# Redesigning a helical minibinder against an actinomycete ATPase

The starting design is a 73-residue minibinder with four helices, set against a largely helical surface of an ATPase from Actinomycetes. The target sequence may be just one domain of that protein.

Target: MPLDIAKFNSAYSDARGRVRREGSEVEEEQTRLRDLVPEDASAEHLEWANALIASLAEPAAPPREYSELYHEAAQIQAAAYAIDGTVEEQVEALSTARRRIWEIADRAAPEEAPDIRAMTRSMEHVESGLRDPLWPAEGQSGQDS

Starting binder: SKEKYKQILKDLVENFKQQVEAGADEEYLKRMLKVIKKYMKKIKELGLEDFVYKILFELAKYEDEYKEILKEE

Structure prediction before any mutation:
């Protein structure tokens, strides 16, 4: 019987909330989640579910404090990801956003500028993926050059 | 090849994780999740559904703000 992924993930999210906000015991929550995993689930599904179950014992890392410039750069990145259009239009939006983020990094404090520039690396990965001829089957009308 | 589609989705998810760990505003995270959902849908249509499930398991670690996406799929 296959693992019901949606049910498991919802139960995991609830269990995580109880551990972190209500002080529930980690081992009790882990036991409840294991009961949702069929013994005959695929090896890959077992591996993924067990990793989530184990993660309940991991302490939450607090988010780091970042400047308004960092958040401005993150917003530019997020807006570029929302652009619909041809592959070329999406790539141009990401390329333009990367230049804007780099300009923000030039204004940032020296200890934060590298973190802002690092955003452009992730966007470069997305641009590279968008140029894959197999991926943009709907955009193959001259956008695969 | 289908492996490049997997890599694109991995890159999107890794970027989202970085922004969560950096404490990005919820509005920004929602925009990123919309992109991830769009790509999960396309990848699922290409027959790579098991990889989409792997991504859903990875995303389950991240706070309630993306529960709506997880519940829909």

Binder helix 1 runs along target H125, V126, S122, Q77 and Y70. Helix 2 lies against target A78, Y81 and W135, while helix 3 reaches a patch that includes target I5, W48 and L52.

All structures and binding effects described here are computed, and none has been measured. Each variant is made from, and compared with, the best design so far, called the template. Mutations always refer to the binder.

1. What happens when Y53->I and F57->I are made together in helix 3? The modelled interaction gets weaker. In the template, binder Y53 rests on target I5, and binder F57 sits among target L3, I5, F8, W48, A49 and L52. The variant cannot be placed reliably, so its contacts are unknown. Isoleucine is hydrophobic, but it may fill this patch less well than a broad ring, and its branched shape suits a helix only moderately. Neither mutation is kept.

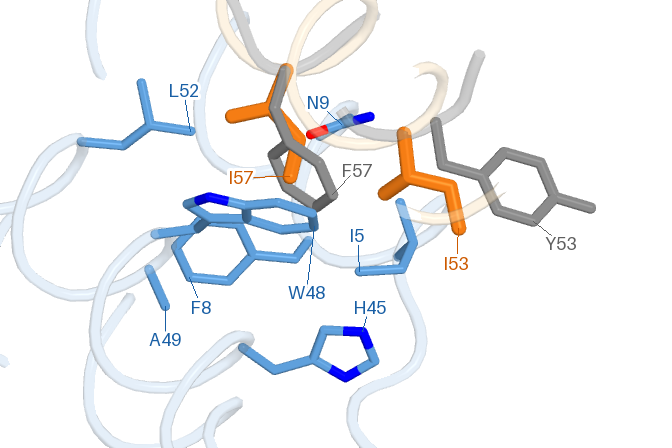
Binder F57->I and Y53->I near target I5, F8, W48 and L52, with old side chains in gray, new ones in orange and target residues in blue. Throughout, dashed lines are the polar contacts of just the one model drawn; the description keeps to bonds found in a majority of the models.

2. How does the binder fare with E21->D in helix 1 and R31->P in helix 2? It is expected to be a stronger binder, and becomes the template. Binder position 21 only grazes target R64 with either acid. Binder R31 skims target A78 and A79, whereas P31 settles against target A78, Y81 and A82. Elsewhere, binder K4 gains a hydrogen bond to target S128 and a salt bridge to target D132, and binder K42 meets target P136. Proline often disturbs helices, but its compact, nonpolar ring plausibly suits this surface, though the pairing leaves the credit uncertain.

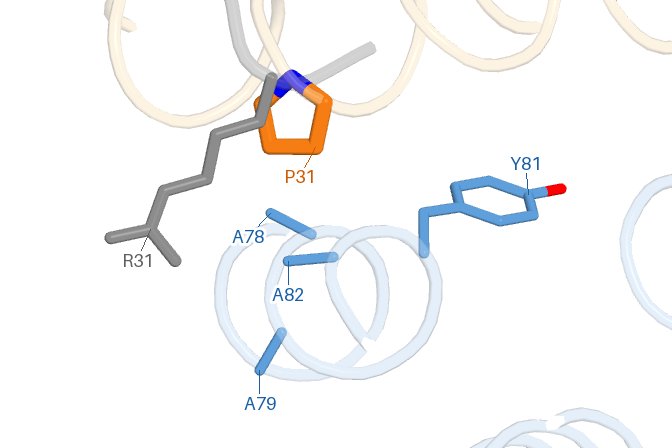
Binder R31->P beside target A78, A79, Y81 and A82.

3. What does D11->S do in helix 1? The variant is superior by the score and is carried forward. Binder D11 touches target S122 and hydrogen-bonds to target H125. Serine lies against both without that bond, so the contacts alone do not explain the gain. Perhaps a small, neutral side chain is easier to bury here than a carboxylate, which holds water tightly.

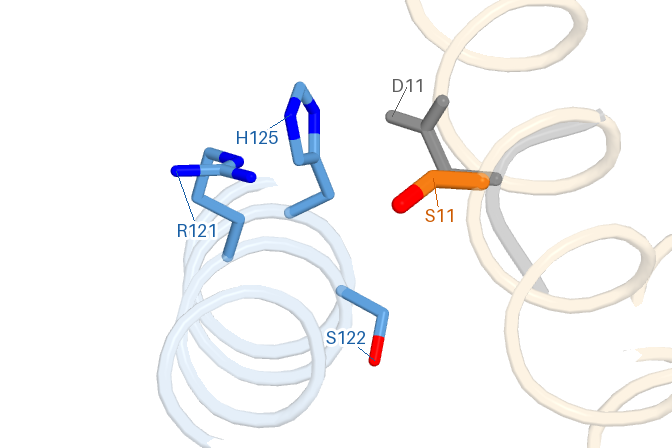
Binder D11->S with target R121, S122 and H125.

4. What follows from P31->A in helix 2 together with L56->Q in helix 3? The modelled interaction gets much weaker, and the template stands. Binder A31 keeps target A78 but loses the proline's contacts with target Y81 and A82. Binder Q56 only brushes target I5 and N9, much as leucine brushes N9. More distant contacts also vanish: binder Y5 with target D132, binder Q18 with target D115, and binder Y39 with target W135. Alanine may be too small to seat helix 2, although the glutamine could contribute to the loss.

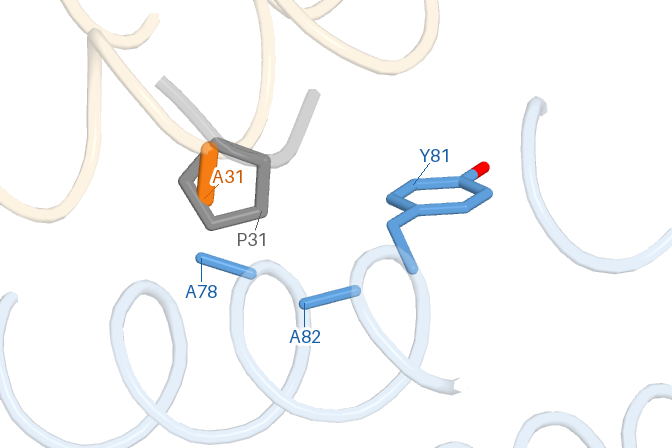
Binder P31->A beside target A78, Y81 and A82.

5. How do K38->E in helix 2 and K61->F in the loop after helix 3 compare with the template? The pair is inferior by the score and is dropped. Binder K38 lightly touches target W135, while E38 has no lasting contact. Binder F61 keeps the backbone hydrogen bond to target R16 and leans on that residue, but gives up the lysine's contact with target L52. Binder K34 gains a salt bridge to target D84, and binder Y5 loses target D132. Lysine's flexible chain may fit these sites better, but the two effects cannot be separated.

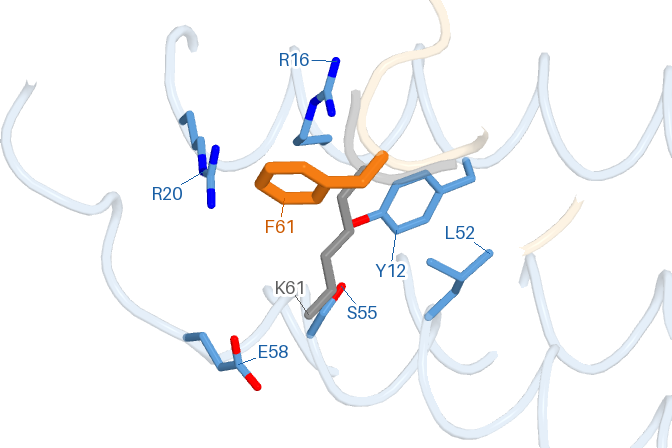
Binder K61->F among target Y12, R16, L52 and E58.

6. What is the effect of E63->T and D64->E in helix 4? The modelled interaction is about as strong as before, so the template stays. Binder position 63 loses its contact with target S13, while either acid at binder position 64 forms a salt bridge with target R21. Binder K61 gains a salt bridge to target E58, and binder N15 loses its hydrogen bond to target S122. These shifts may cancel, or each may matter little.

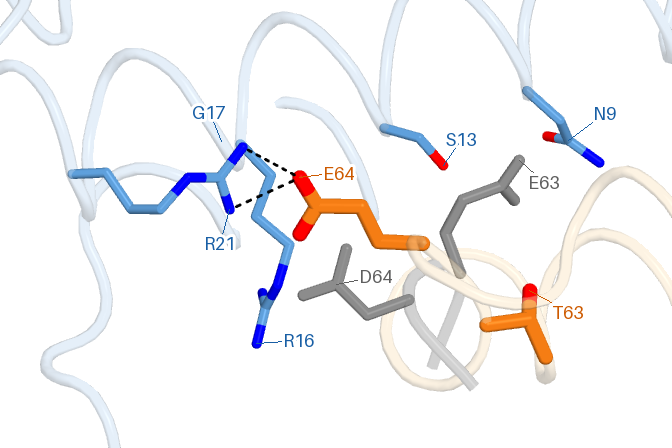
Binder D64->E and E63->T near target N9, S13, R16 and R21.

7. What comes of N15->Y in helix 1 with K38->F in helix 2? This variant is expected to be a much weaker binder and is discarded. In the template, binder N15 hydrogen-bonds to target Q77 and S122 and lies against target M119, while binder K38 grazes target W135. No dependable placement emerges for the variant. A bulky tyrosine could crowd the space that asparagine occupies, but the phenylalanine may also be responsible.

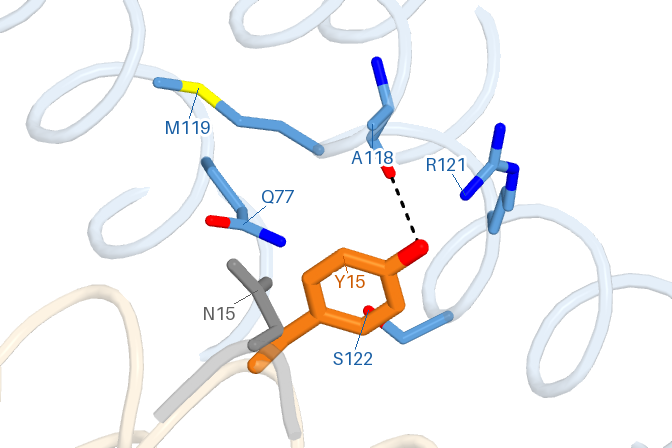
Binder N15->Y with target Q77, M119 and S122.

8. And what does N15->Q do on its own? The score is essentially unchanged, and asparagine stays. Binder Q15 keeps the contact with target M119 but makes neither of the hydrogen bonds to target Q77 and S122. Those bonds therefore seem dispensable, which makes crowding a more plausible concern for the tyrosine than the loss of bonding.

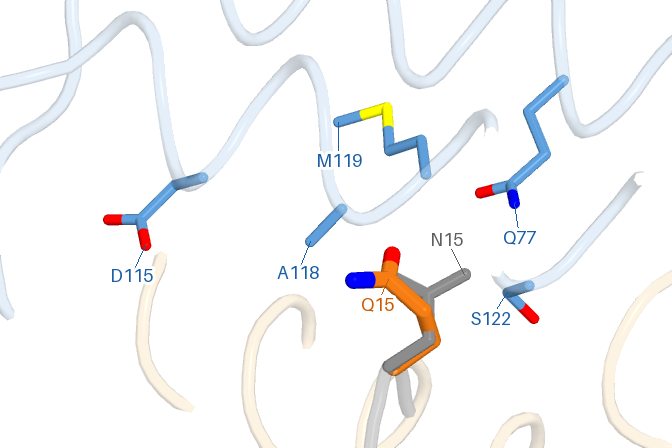
Binder N15->Q with target Q77, M119 and S122.

9. How does the design respond to D50->E and F57->E in helix 3? The modelled interaction gets weaker, and both are rejected. Binder D50 lies near the like charge of target E44, whereas E50 has no persistent contact. Binder E57 retains target I5 and W48, with a backbone hydrogen bond to the latter, but loses target L3, F8 and L52. Binder S11 and N15 also lose their contacts with target S122, as does binder K54 with target W48. The likeliest cause is a charge replacing a ring in a hydrophobic patch. As in variant 1, however, F57 is not changed alone.

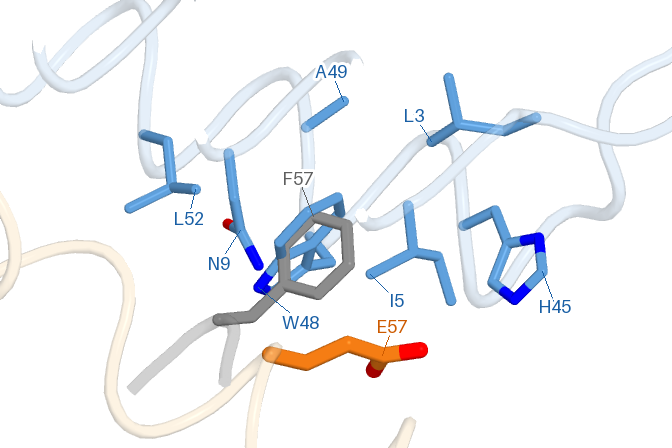
Binder F57->E among target L3, I5, W48 and L52.

10. What do Q7->E and D21->E bring to helix 1? The variant is expected to bind about as well as the template and is not adopted. Binder position 7 skims target H125 either way. Binder position 21 keeps a hydrogen bond with target R64 that joins the two backbones and needs no particular side chain. Binder Y5 loses target D132, and binder N15 its bond to target S122. Since glutamate returns to position 21 without evident cost, the proline looks the likelier source of the gain in variant 2.

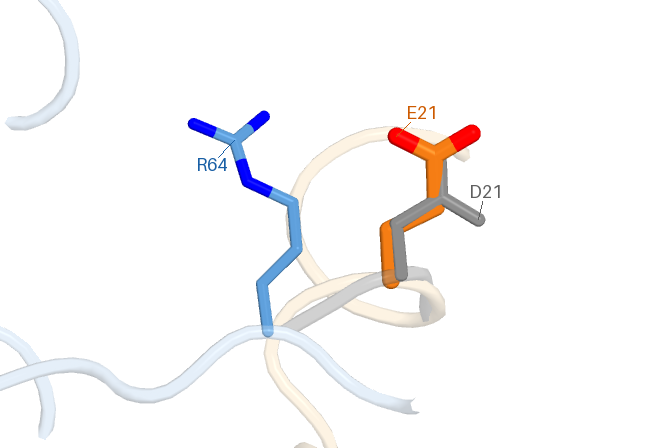
Binder D21->E next to target R64.

11. Does L56->K alter the predicted binding of helix 3? By the score the variant is level with the template, so leucine remains. Binder L56 has only a glancing contact with target N9, and K56 forms a backbone hydrogen bond to it. The site evidently tolerates a long polar side chain, which points toward P31->A in variant 4 without clearing glutamine.

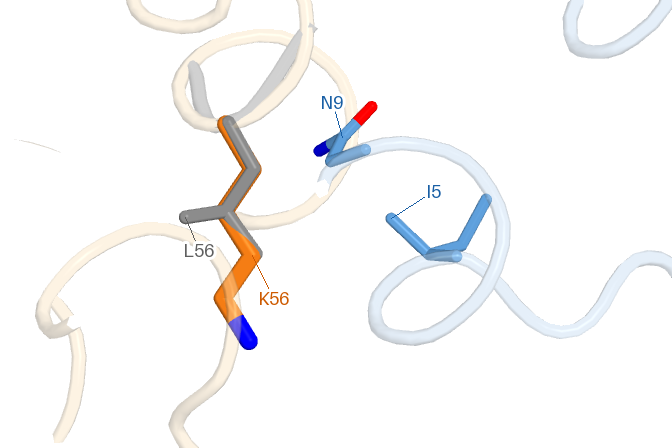
Binder L56->K near target I5 and N9.

12. What about Y53->N, also in helix 3? The modelled interaction holds steady, and the template is retained. Asparagine rests against target I5 just as tyrosine does. Binder position 53 apparently needs no ring, which shifts suspicion in variant 1 toward F57->I, although isoleucine at 53 is never tested alone.

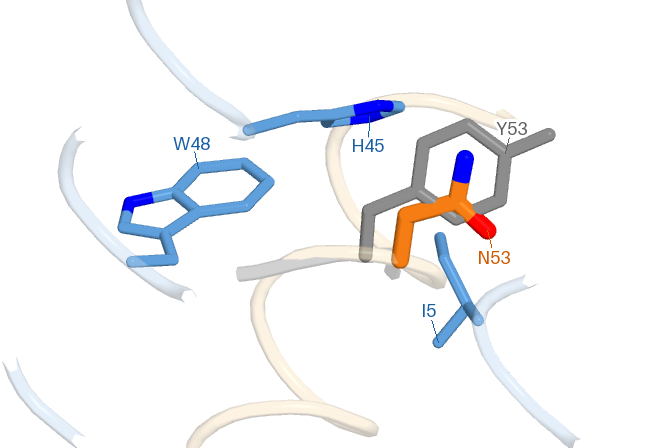
Binder Y53->N with target I5, H45 and W48.

13. How do Q7->V in helix 1 and Y53->D in helix 3 work out? The result is superior by the score, and both enter the template. Binder V7 sits against target H125, which glutamine only brushes. Binder D53 keeps target I5 and adds contact and a hydrogen bond with target H45. Binder L56 now meets target I5, binder F57 target H45, and binder E63 target N9, while binder D64 loses its salt bridge to target R21. Valine offers one histidine a nonpolar surface, and aspartate offers the other a hydrogen-bond acceptor. Either or both could explain the gain.

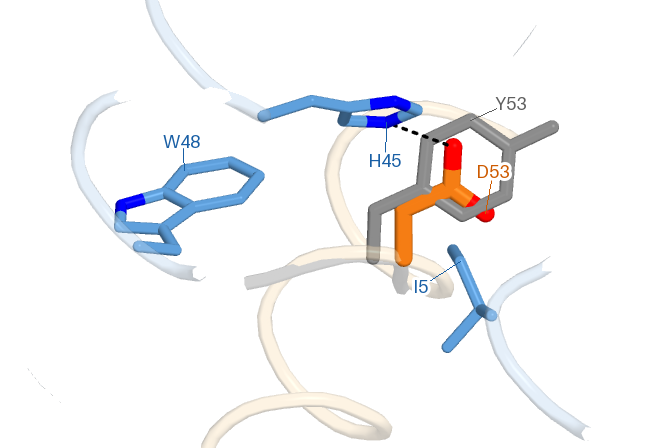
Binder Y53->D with target I5, H45 and W48.

14. What changes with Q18->H in helix 1? Predicted binding stays about the same, and glutamine is kept. Binder Q18 hydrogen-bonds to target Y70 and to the backbone of target D115, a residue it also lies against. Histidine hydrogen-bonds to target Y66 and Y70 and touches both as well as D115, but binder S11 loses target H125. This looks like an even exchange of polar contacts.

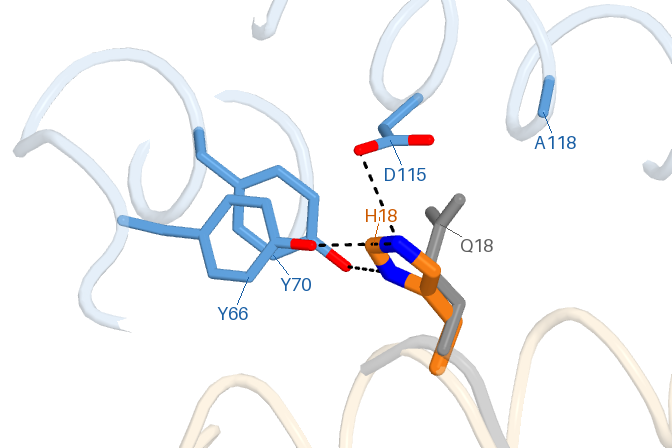
Binder Q18->H among target Y66, Y70 and D115.

15. What does A24->V do in the loop between helices 1 and 2? The modelled interaction gets stronger, making this the template. Binder A24 scarcely reaches target H71, whereas valine nestles against target Y70 and A74. Its two extra methyl groups probably cover nonpolar surface that alanine leaves open. The gain comes even though binder Q18 loses its hydrogen bond to the backbone of target D115.

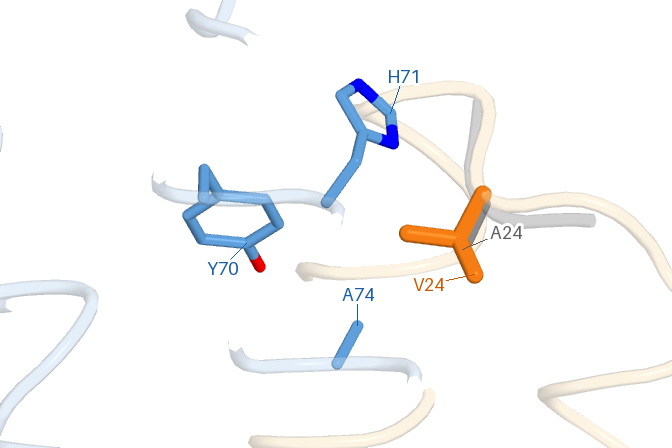
Binder A24->V beside target Y70, H71 and A74.

16. How does E63->S in helix 4 compare? It is neither superior nor inferior by the score, and is not carried forward. Binder E63 lies against target N9 and S13, while serine hydrogen-bonds to S13. Meanwhile binder D64 loses its own bond to target S13, and binder F57 loses target H45. Together with variant 6, this suggests that position 63 is permissive.

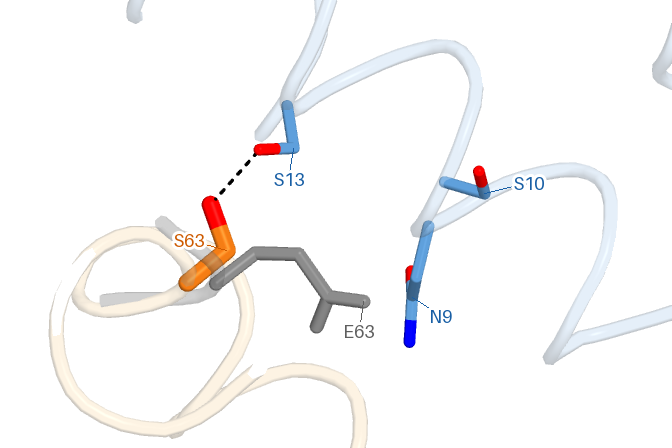
Binder E63->S near target N9, S10 and S13.

17. What results from D50->L in helix 3 with I69->V in helix 4? The variant is expected to be a comparable binder, so the template is unchanged. Binder D50 grazes target W48, while leucine rests against both target E44 and W48. Binder position 69 has no sustained target contact with either residue. The contacts do not explain why the added packing brings no net gain.

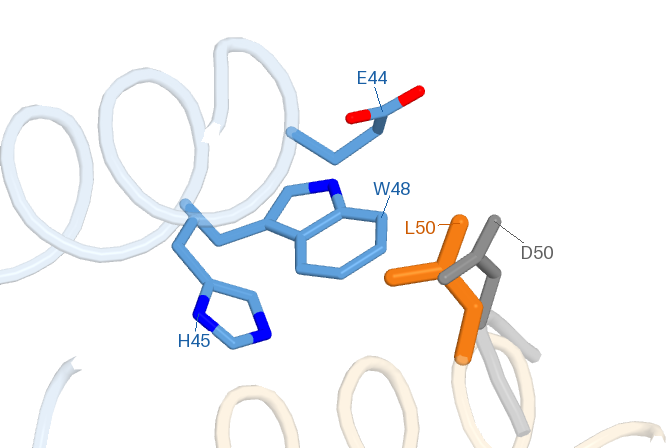
Binder D50->L with target E44, H45 and W48.

The best design overall is variant 15, which carries Q7->V, D11->S, E21->D, A24->V, R31->P and Y53->D. It is expected to be a much stronger binder than the starting design, and its interface is predicted with confidence.

Final binder: SKEKYKVILKSLVENFKQQVDAGVDEEYLKPMLKVIKKYMKKIKELGLEDFVDKILFELAKYEDEYKEILKEE

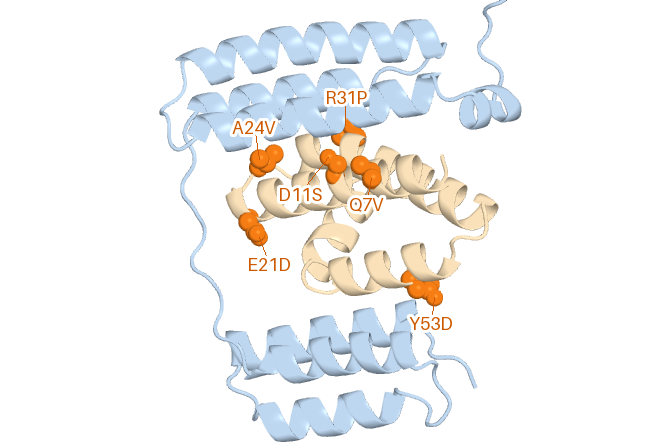
The whole final complex, with the target in pale blue, the binder in pale orange and side chains that differ from the start as orange spheres.

The predictions favor compact side chains that fit closely against this target. The clearest evidence is for a small, neutral serine at binder position 11, by target S122, and valine at binder position 24, against target Y70 and A74. Paired mutations also support binder P31 against target A78, Y81 and A82, binder V7 against target H125, and binder D53 bonded to target H45.

The large aromatic binder F57 appears to anchor the hydrophobic patch around target I5, F8, W48 and L52. Binder Y5, Y39 and K42 surround target W135, and binder L12, M32 and V35 cover target Y81, though none of these is tested by mutation. Binder position 15 accepts either amide, and positions 18, 21, 56 and 63 tolerate some substitution.

The predictions argue against isoleucine or an acid at binder position 57, alanine at 31, tyrosine at 15, and replacing the lysines at 38 and 61, with the caution that each of these was tried alongside another mutation. In these models, a side chain's fit to the target surface seems a better guide than the mere presence of a hydrogen bond.